The target is FliS, a flagellar secretion chaperone from Actinomycetota. The site is a mostly helical surface where a hydrophobic patch lies among charged side chains, and the binder is a nanobody.

Target sequence: MSSYAAPRAARDAYRDNAVLTASPAGLVVMLYDGIGRFLRQAAAAMEDGDRATASARMQRAEAIISELQVTLDHERGGEISGRLAEIYGFWRRHLDAARVEQDPTKLRHVISQAAELRGAFAAISG

Starting nanobody: EVQLLESGGGLVQPGGSLRLSCAASGRTSSIRIMGWFRQAPGKGREFVATINLIFDTIYYGDSVKGRFTISRDNSKNTAYLQMNSLRAEDTAVYYCAAMKRLLGRGVSEEEYDYWGQGTQVTVSS

Predicted starting complex, target first:
């Protein structure tokens, strides 16, 4: 089996549970995209005065942030994993503040940071 | 400390329909994926359907695809399995299951953290 076959094997593996552990960068990209989508929906709901929808969309984004934190490998990732954990902690606090204040600007800050991280991981995943 | 309670099982004729419900209680905010499995007498558990509660991604087992529909009610922490065009081979105990991890397809029983006690579905003329 040549190295040329590795990208195809990773792509095919996405159909099983083993797939999800074989391409962490690709899965992380999907999670960052989800955060962006749900927080944009929450920001729009805040601007419309729809607190219930804003809260529901933020809850989905928070579940994704929790998954990112749980999947960090601090032994293999070292300093990088520590920096990511700090960023995710900041995101949680920022979302908490946005909910209390109904401040879509704080949501947009998290969206922007998620997009930057998404770009970095997408470049690694190829 | 999540409890799952299935309901809606029973006796139904071939070609008929049945709707199963799975109500989750306890620390339900930790649940990310809910699924249905079934076990016919003398067989292992077979994957039926799964739904990701965050992304709404759904998977079906090949034997039920096109006949069964999984859905959920966010406000009630409840998953449903609508079973149409039932056949004798659908006779089984149907189990609801839930898992805390978001990343996973939920097609293997080993992925699931919580299980209900099961509800019997019997398809017989």
């Amino acid at each position: 089996m040549s190295s040329y076959a590795a990208p195809r094997a990773a792509r095919d593996a996405y159909r099983d549970n083993a797939v999800l552990t074989a391409s962490p960068a690709g899965l992380v990209v999907m999670l960052y995209d989800g955060i962006g989508r749900f927080l944009r929906q929450a920001a729009a709901a805040m601007e419309d005065g729809d607190r219930a929808t804003a809260s529901a969309r933020m809850q989905r984004a928070e579940a994704i942030i929790s998954e990112l934190q749980v999947t960090l490998d601090h032994e293999r990732g070292g300093e990088i994993s520590g920096r990511l954990a700090e960023i995710y902690g900041f995101w949680r606090r920022h979302l908490d503040a946005a909910r209390v204040e109904q401040d879509p600007t704080k949501l947009r800050h998290v969206i922007s940071q998620a997009a930057e991280l998404r770009g970095a991981f997408a470049a690694i995943s190829g | 400390e999540v409890q799952l309670l299935e309901s809606g099982g029973g006796l139904v004729q071939p070609g008929g329909s049945l709707r199963l419900s799975c109500a989750a209680s306890g620390r339900t905010s930790s649940i990310r994926i809910m699924g249905w499995f079934r076990q016919a007498p003398g067989k292992g558990r077979e994957f039926v359907a799964t739904i990701n509660l965050i992304f709404d991604t759904i998977y079906y087992g090949d034997s039920v695809k096109g006949r069964f529909t999984i859905s959920r009610d966010n406000s009630k922490n409840t998953a449903y399995l609508q079973m149409n065009s039932l056949r004798a081979e659908d006779t089984a105990v149907y189990y609801c299951a839930a898992m805390k991890r978001l990343l996973g397809r939920g097609v293997s029983e080993e992925e699931y953290d919580y299980w209900g006690q099961g509800t019997q579905v019997t398809v017989s003329s």

All structures and changes in binding described here are computed, and none is measured. Residues are numbered sequentially along each chain, not by an antibody scheme. Each design is made from, and compared with, the best so far, called the reference.

At the start, the nanobody's CDR2 sets Phe55 against FliS Leu31, Phe38 and Ile64, and pairs Asp56 with FliS Arg60. In CDR3, Arg101, Leu102 and Leu103 gather around FliS Glu67.

The first design, Phe55→Glu/Leu103→Gly/Gly106→Asp, ranks worse than the start. Phe55 and Leu103 both lie against FliS Leu31 in the reference, while Gly106 has no steady partner. The variant cannot be placed reliably, plausibly because a charge and a gap replace hydrophobic side chains.

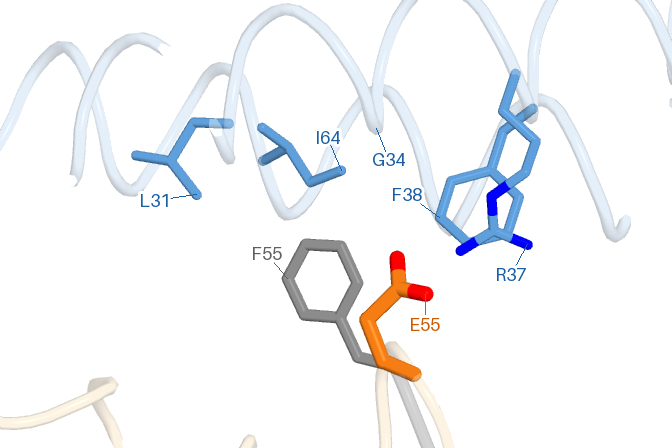
Phe55→Glu beside FliS Leu31, Phe38 and Ile64, with the old side chain gray, the new one orange and target residues blue. These views use one predicted model apiece and draw its polar contacts as dashes; the text counts only contacts that most of the models share.

Leu102→Glu/Arg105→Asp/Ser108→Asn is predicted to be harmful. Of the original residues, only Leu102 is closely engaged, resting on FliS Ile64 and Glu67. No trustworthy complex emerges, but a new carboxylate here might be repelled by that glutamate.

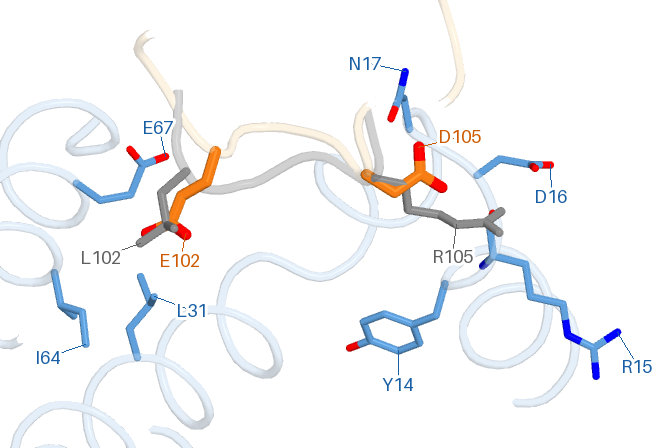
Leu102→Glu and Arg105→Asp, with FliS Asp16, Ile64 and Glu67.

With Arg32→Gln/Glu111→Lys, the nanobody is less likely to bind, by the model. In the reference, Arg32 of CDR1 leans on FliS Ala63 and Glu111 makes no lasting contact. The variant's placement is uncertain, and these contacts do little to explain the decline.

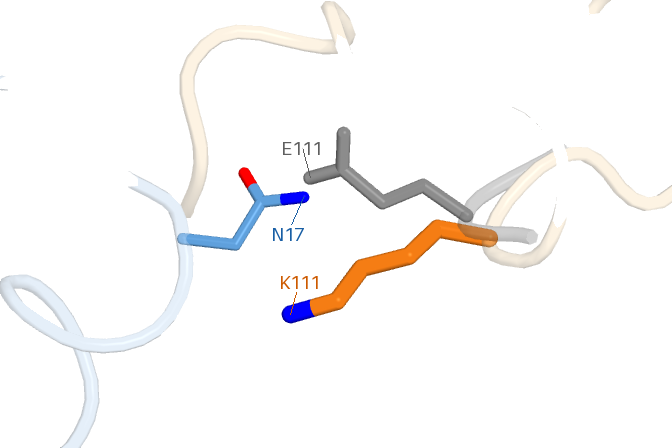
Glu111→Lys, shown with FliS Asn17.

Leu53→Phe/Arg105→Gly ranks about level with the reference and is not kept. Before and after, position 53 only grazes FliS Arg60, as position 105 does FliS Leu20. Such peripheral positions seem to allow very different side chains.

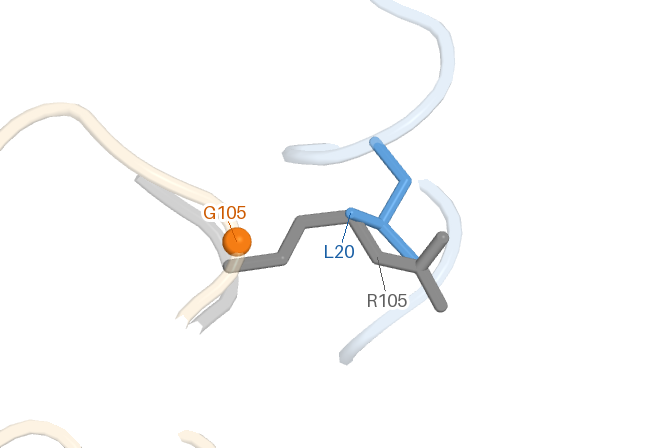
Arg105→Gly near FliS Leu20.

Thr57→Ser/Ser108→Trp scores above the reference and takes its place. Position 57 has no steady contact either way, but Trp108 reaches FliS Tyr14, where serine had no partner. Aromatic packing is a likely contributor, although the swaps come together and the nanobody also shifts.

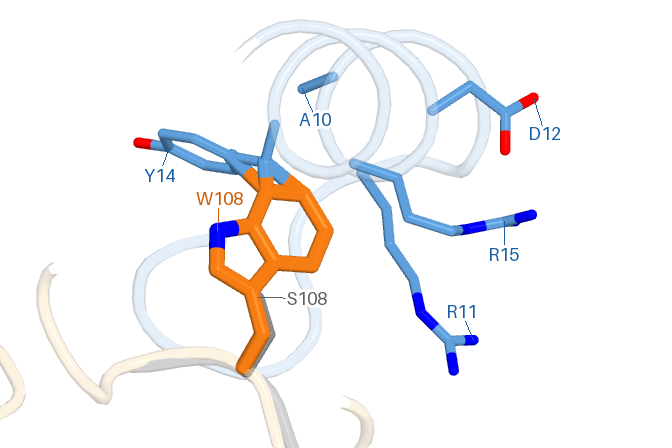
Ser108→Trp with FliS Arg11, Tyr14 and Arg15.

Gly106→Tyr/Glu109→Ser/Glu111→Asn is predicted to be advantageous and is carried forward. Tyr106 brushes FliS Asp16 and Leu20, Glu109's salt bridge to FliS Arg11 disappears, and position 111 stays unengaged. The nanobody moves, bringing its Tyr59 onto FliS Asp16. The added contact may outweigh the lost bridge, but no single swap can be credited.

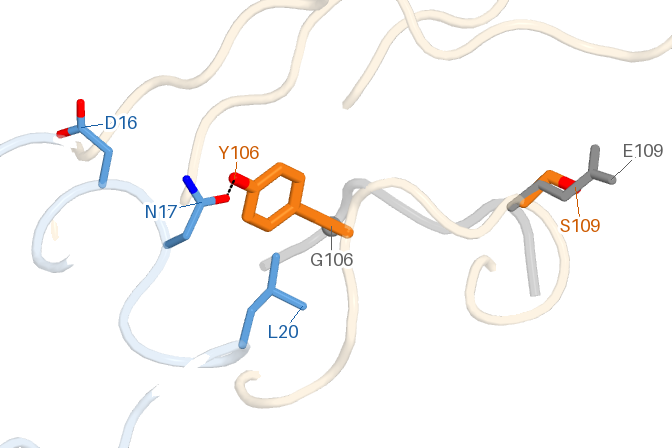
Gly106→Tyr and Glu109→Ser, with FliS Asp16, Asn17 and Leu20.

Leu103→Pro/Tyr106→Gly ranks far worse, and yields no dependable structure. In the reference, Leu103 covers FliS Leu27 and Leu31 and hydrogen-bonds through its backbone to FliS Glu67. Proline lacks a backbone NH and restricts the loop, so it could spoil both interactions. The lightly touching Tyr106 ring goes too.

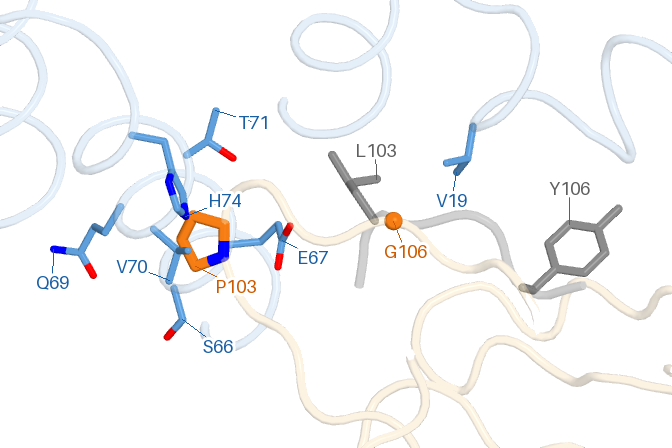
Leu103→Pro and Tyr106→Gly, with FliS Val19, Glu67 and Thr71.

Asp56→Phe/Tyr59→Arg is predicted to be severely damaging. Phenylalanine cannot reproduce Asp56's salt bridge to FliS Arg60, and arginine replaces the ring that rests on FliS Asp16. With the new arrangement unresolved, either loss could be responsible.

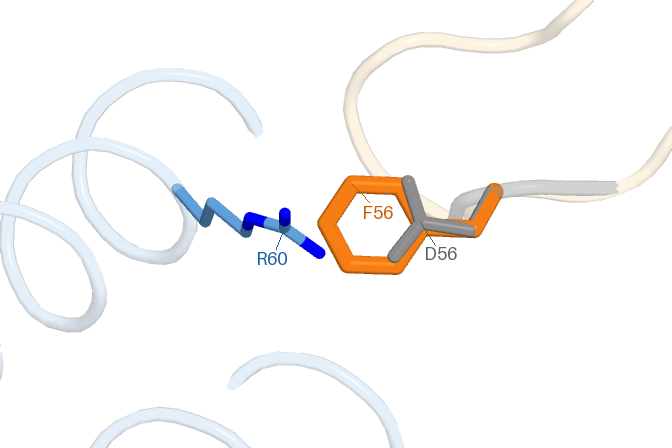
Asp56→Phe beside FliS Arg60.

Asp56→Glu/Arg105→Tyr scores below the reference. Glu56 keeps the bridge to FliS Arg60, while position 105 trades packing against FliS Leu20 for FliS Tyr14. The nanobody shifts, so Ile54 loses its packing with FliS Arg60, and Tyr59 with FliS Asp16. Either the longer acid or the new ring may disturb the fit, even with the charge pair intact.

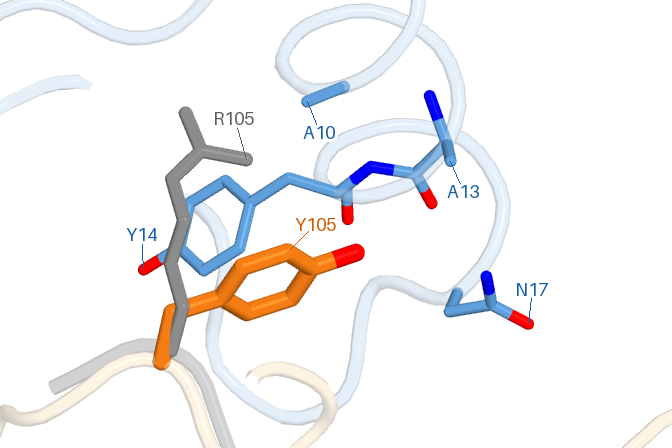
Arg105→Tyr with FliS Ala13, Tyr14 and Asn17.

After Phe55→Val/Arg101→Val/Tyr106→Asn, binding is much less likely, by the model, and no convincing complex forms. Val55 probably underfills the hydrophobic patch, while Val101 cannot replace an arginine that lies along FliS Val70 and pairs with FliS Glu67. Tyr106 has less contact to lose.

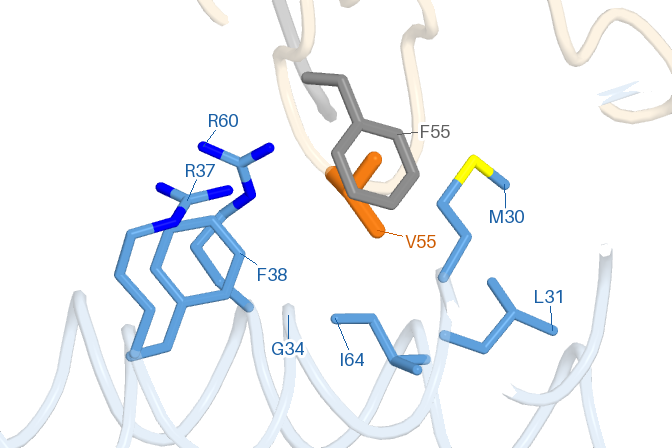
Phe55→Val among FliS Leu31, Phe38 and Ile64.

Asp56→Pro/Leu103→Val/Tyr106→Trp scores far below the reference. The design removes the acid facing FliS Arg60 and shortens the side chain covering FliS Leu27 and Leu31, both plausible costs. Without a reliable structure, the larger ring's effect at 106 is unknown.

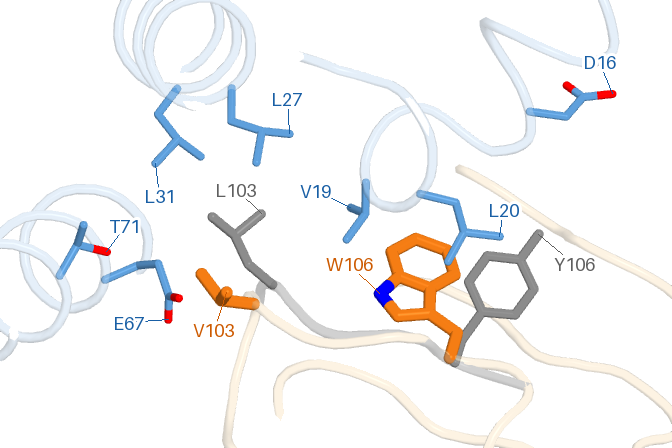
Leu103→Val and Tyr106→Trp, with FliS Leu20, Leu27, Leu31 and Glu67.

Arg32→Met/Ile54→Tyr/Leu102→Lys is predicted to be very harmful. The original side chains together cover FliS Ala63 and Ile64, and Ile54's backbone hydrogen-bonds to FliS Arg60. A bulky ring and a charged lysine may fit poorly on this nonpolar stretch, though the variant's position is too uncertain to tell.

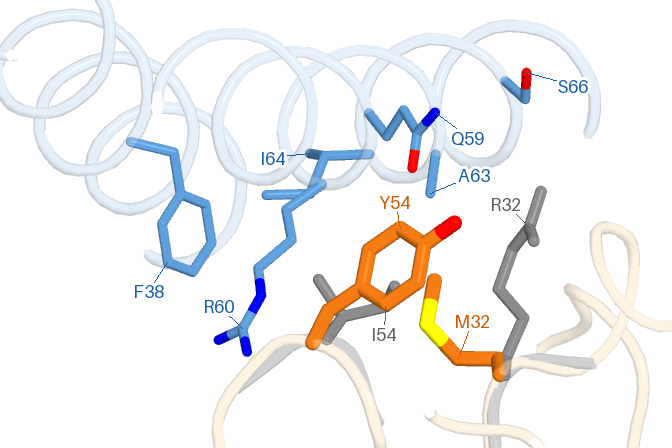
Ile54→Tyr and Arg32→Met, with FliS Arg60, Ala63 and Ile64.

Asp56→Trp/Gly104→Phe/Tyr106→Ser ranks much worse, with no clear binding arrangement. Gly104 and Tyr106 only skim the target in the reference, so losing the salt bridge to FliS Arg60 is the readiest explanation. Crowding by the new rings is also possible.

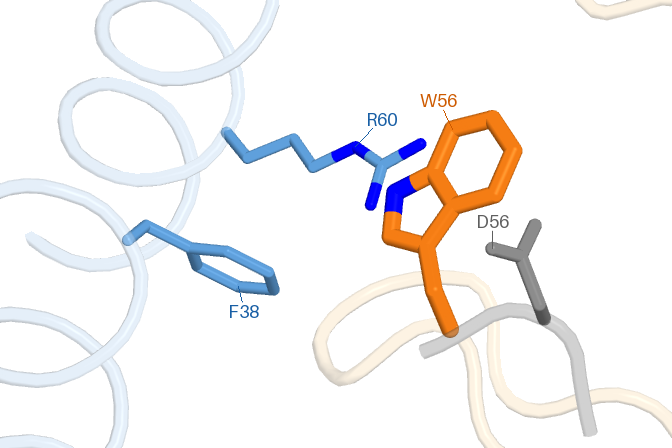
Asp56→Trp with FliS Phe38 and Arg60.

Leu53→Asp/Phe55→Tyr leaves the nanobody far less likely to bind, by the model, which cannot place it securely. Tyrosine adds a hydroxyl to the ring facing FliS Leu31, Phe38 and Ile64, where burying a polar group may be costly. Leu53 hardly meets FliS Arg60, but an acid in its place could unsettle CDR2.

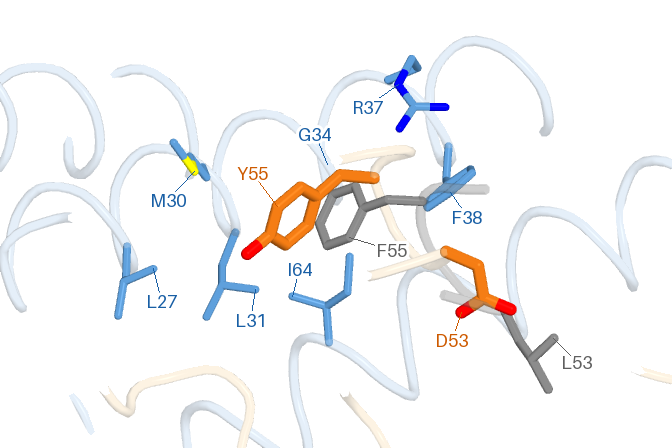
Phe55→Tyr and Leu53→Asp, with FliS Leu31, Gly34, Phe38 and Ile64.

Arg105→Asn/Asp113→His is predicted to be helpful and becomes the reference. Asn105 sits against FliS Leu20 as arginine did, and position 113 has no steady contact before or after. The nanobody shifts, but the contacts at these positions do not explain the gain.

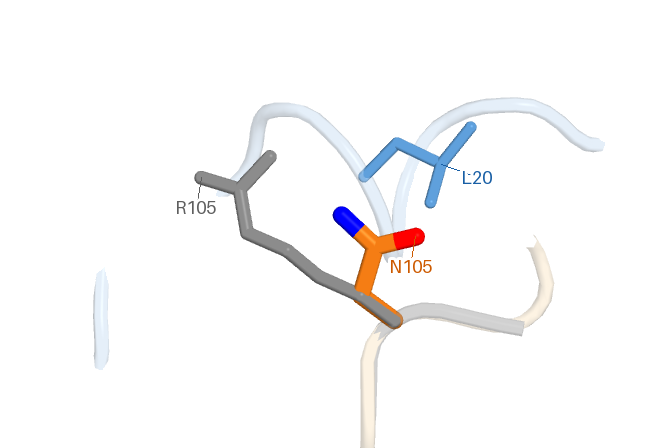
Arg105→Asn beside FliS Leu20.

Phe55→Tyr/Tyr59→Phe ranks worse. Tyr55 keeps FliS Phe38 and Ile64 but loses FliS Leu31 and Gly34, which Phe55 now covers. Position 59 goes from grazing FliS Asn17 to packing against it and FliS Tyr14. Both designs with Tyr55 fall behind, suggesting that its hydroxyl suits the patch poorly, though neither isolates it.

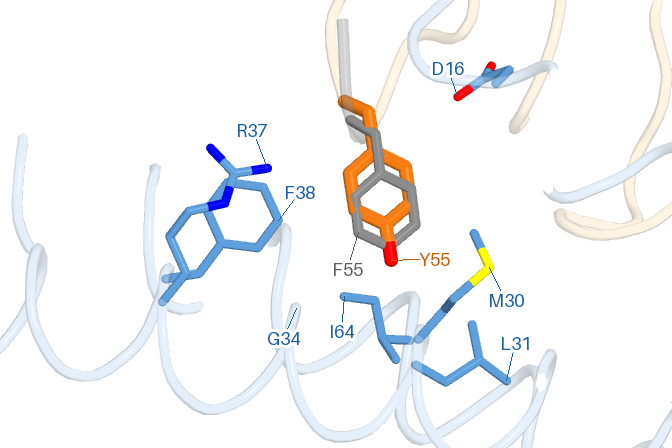
Phe55→Tyr among FliS Leu31, Gly34, Phe38 and Ile64.

Met99→Leu/Lys100→Leu/Gly104→Leu scores above the reference, and all three swaps are kept. Positions 99 and 100 still lack steady contacts, and Leu104 skims FliS Val19 just as glycine did. Direct contacts offer no explanation, but the nanobody shifts, perhaps because the leucines reshape CDR3.

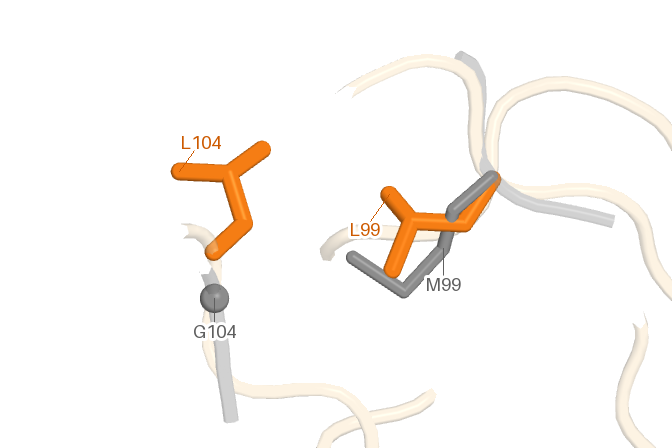
Gly104→Leu and Met99→Leu, with no target residue close enough to draw.

Ser57→Thr/Tyr106→Gly/Trp108→Gln is predicted to be highly damaging. In the reference, Tyr106 now lies against FliS Val19 and Leu20, Ser57 brushes FliS Asp16, and Trp108 no longer has a steady partner. The variant sits differently, with none of its new residues engaged. Losing the Tyr106 ring is the likeliest cause, though the other swaps may contribute.

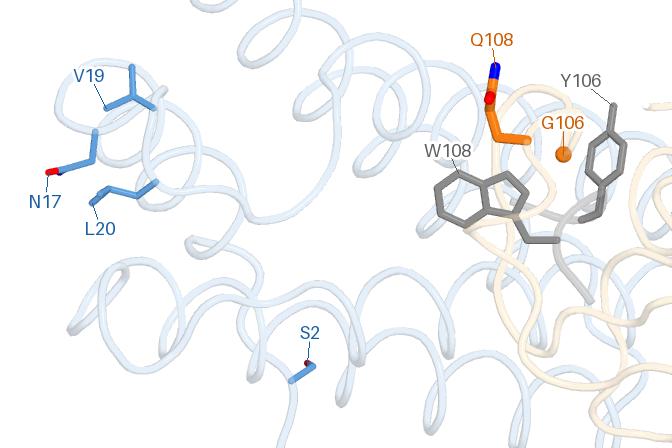
Tyr106→Gly and Trp108→Gln, with FliS Asn17, Val19 and Leu20.

The best design overall carries Thr57→Ser/Met99→Leu/Lys100→Leu/Gly104→Leu/Arg105→Asn/Gly106→Tyr/Ser108→Trp/Glu109→Ser/Glu111→Asn/Asp113→His. It ranks far better than the start, and its interface is predicted with confidence.

Final nanobody: EVQLLESGGGLVQPGGSLRLSCAASGRTSSIRIMGWFRQAPGKGREFVATINLIFDSIYYGDSVKGRFTISRDNSKNTAYLQMNSLRAEDTAVYYCAALLRLLLNYVWSENYHYWGQGTQVTVSS

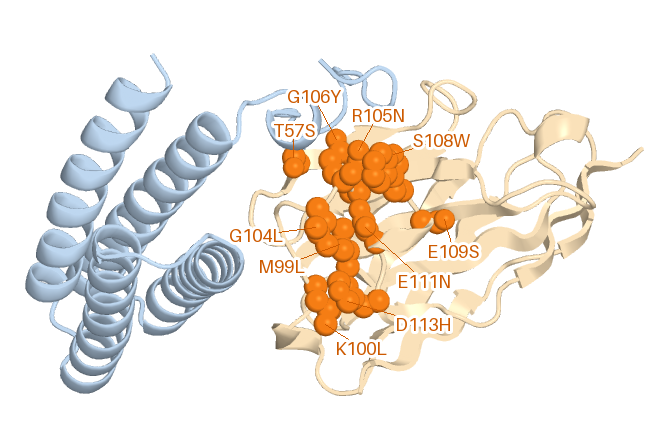
The final complex, with FliS pale blue, the nanobody pale orange and side chains that differ from the start as orange spheres.

Against FliS, the predictions favor keeping the center of the interface and varying its surroundings. The nanobody's Ile54, Phe55, Leu102 and Leu103 supply hydrophobic side chains for FliS Leu27, Leu31, Phe38 and Ile64. A short acid at 56 pairs with FliS Arg60, while Arg101 and the backbone at 102 and 103 hold FliS Glu67. Farther out, the nanobody's Arg32 meets FliS Ala63, Tyr59 meets FliS Asp16 and Asn17, Tyr106 covers FliS Val19 and Leu20, and framework Lys65 reaches FliS Tyr4.

The gains come from designs that alter peripheral or noncontacting positions, mostly in CDR3, and each comes with a shift in how the nanobody sits. Because swaps always come in groups, rules for single positions remain inferences. With that caution, the predictions argue against shrinking the central hydrophobic side chains, giving them a charge or a hydroxyl, putting proline at 103, or breaking the salt bridges made by Asp56 and Arg101.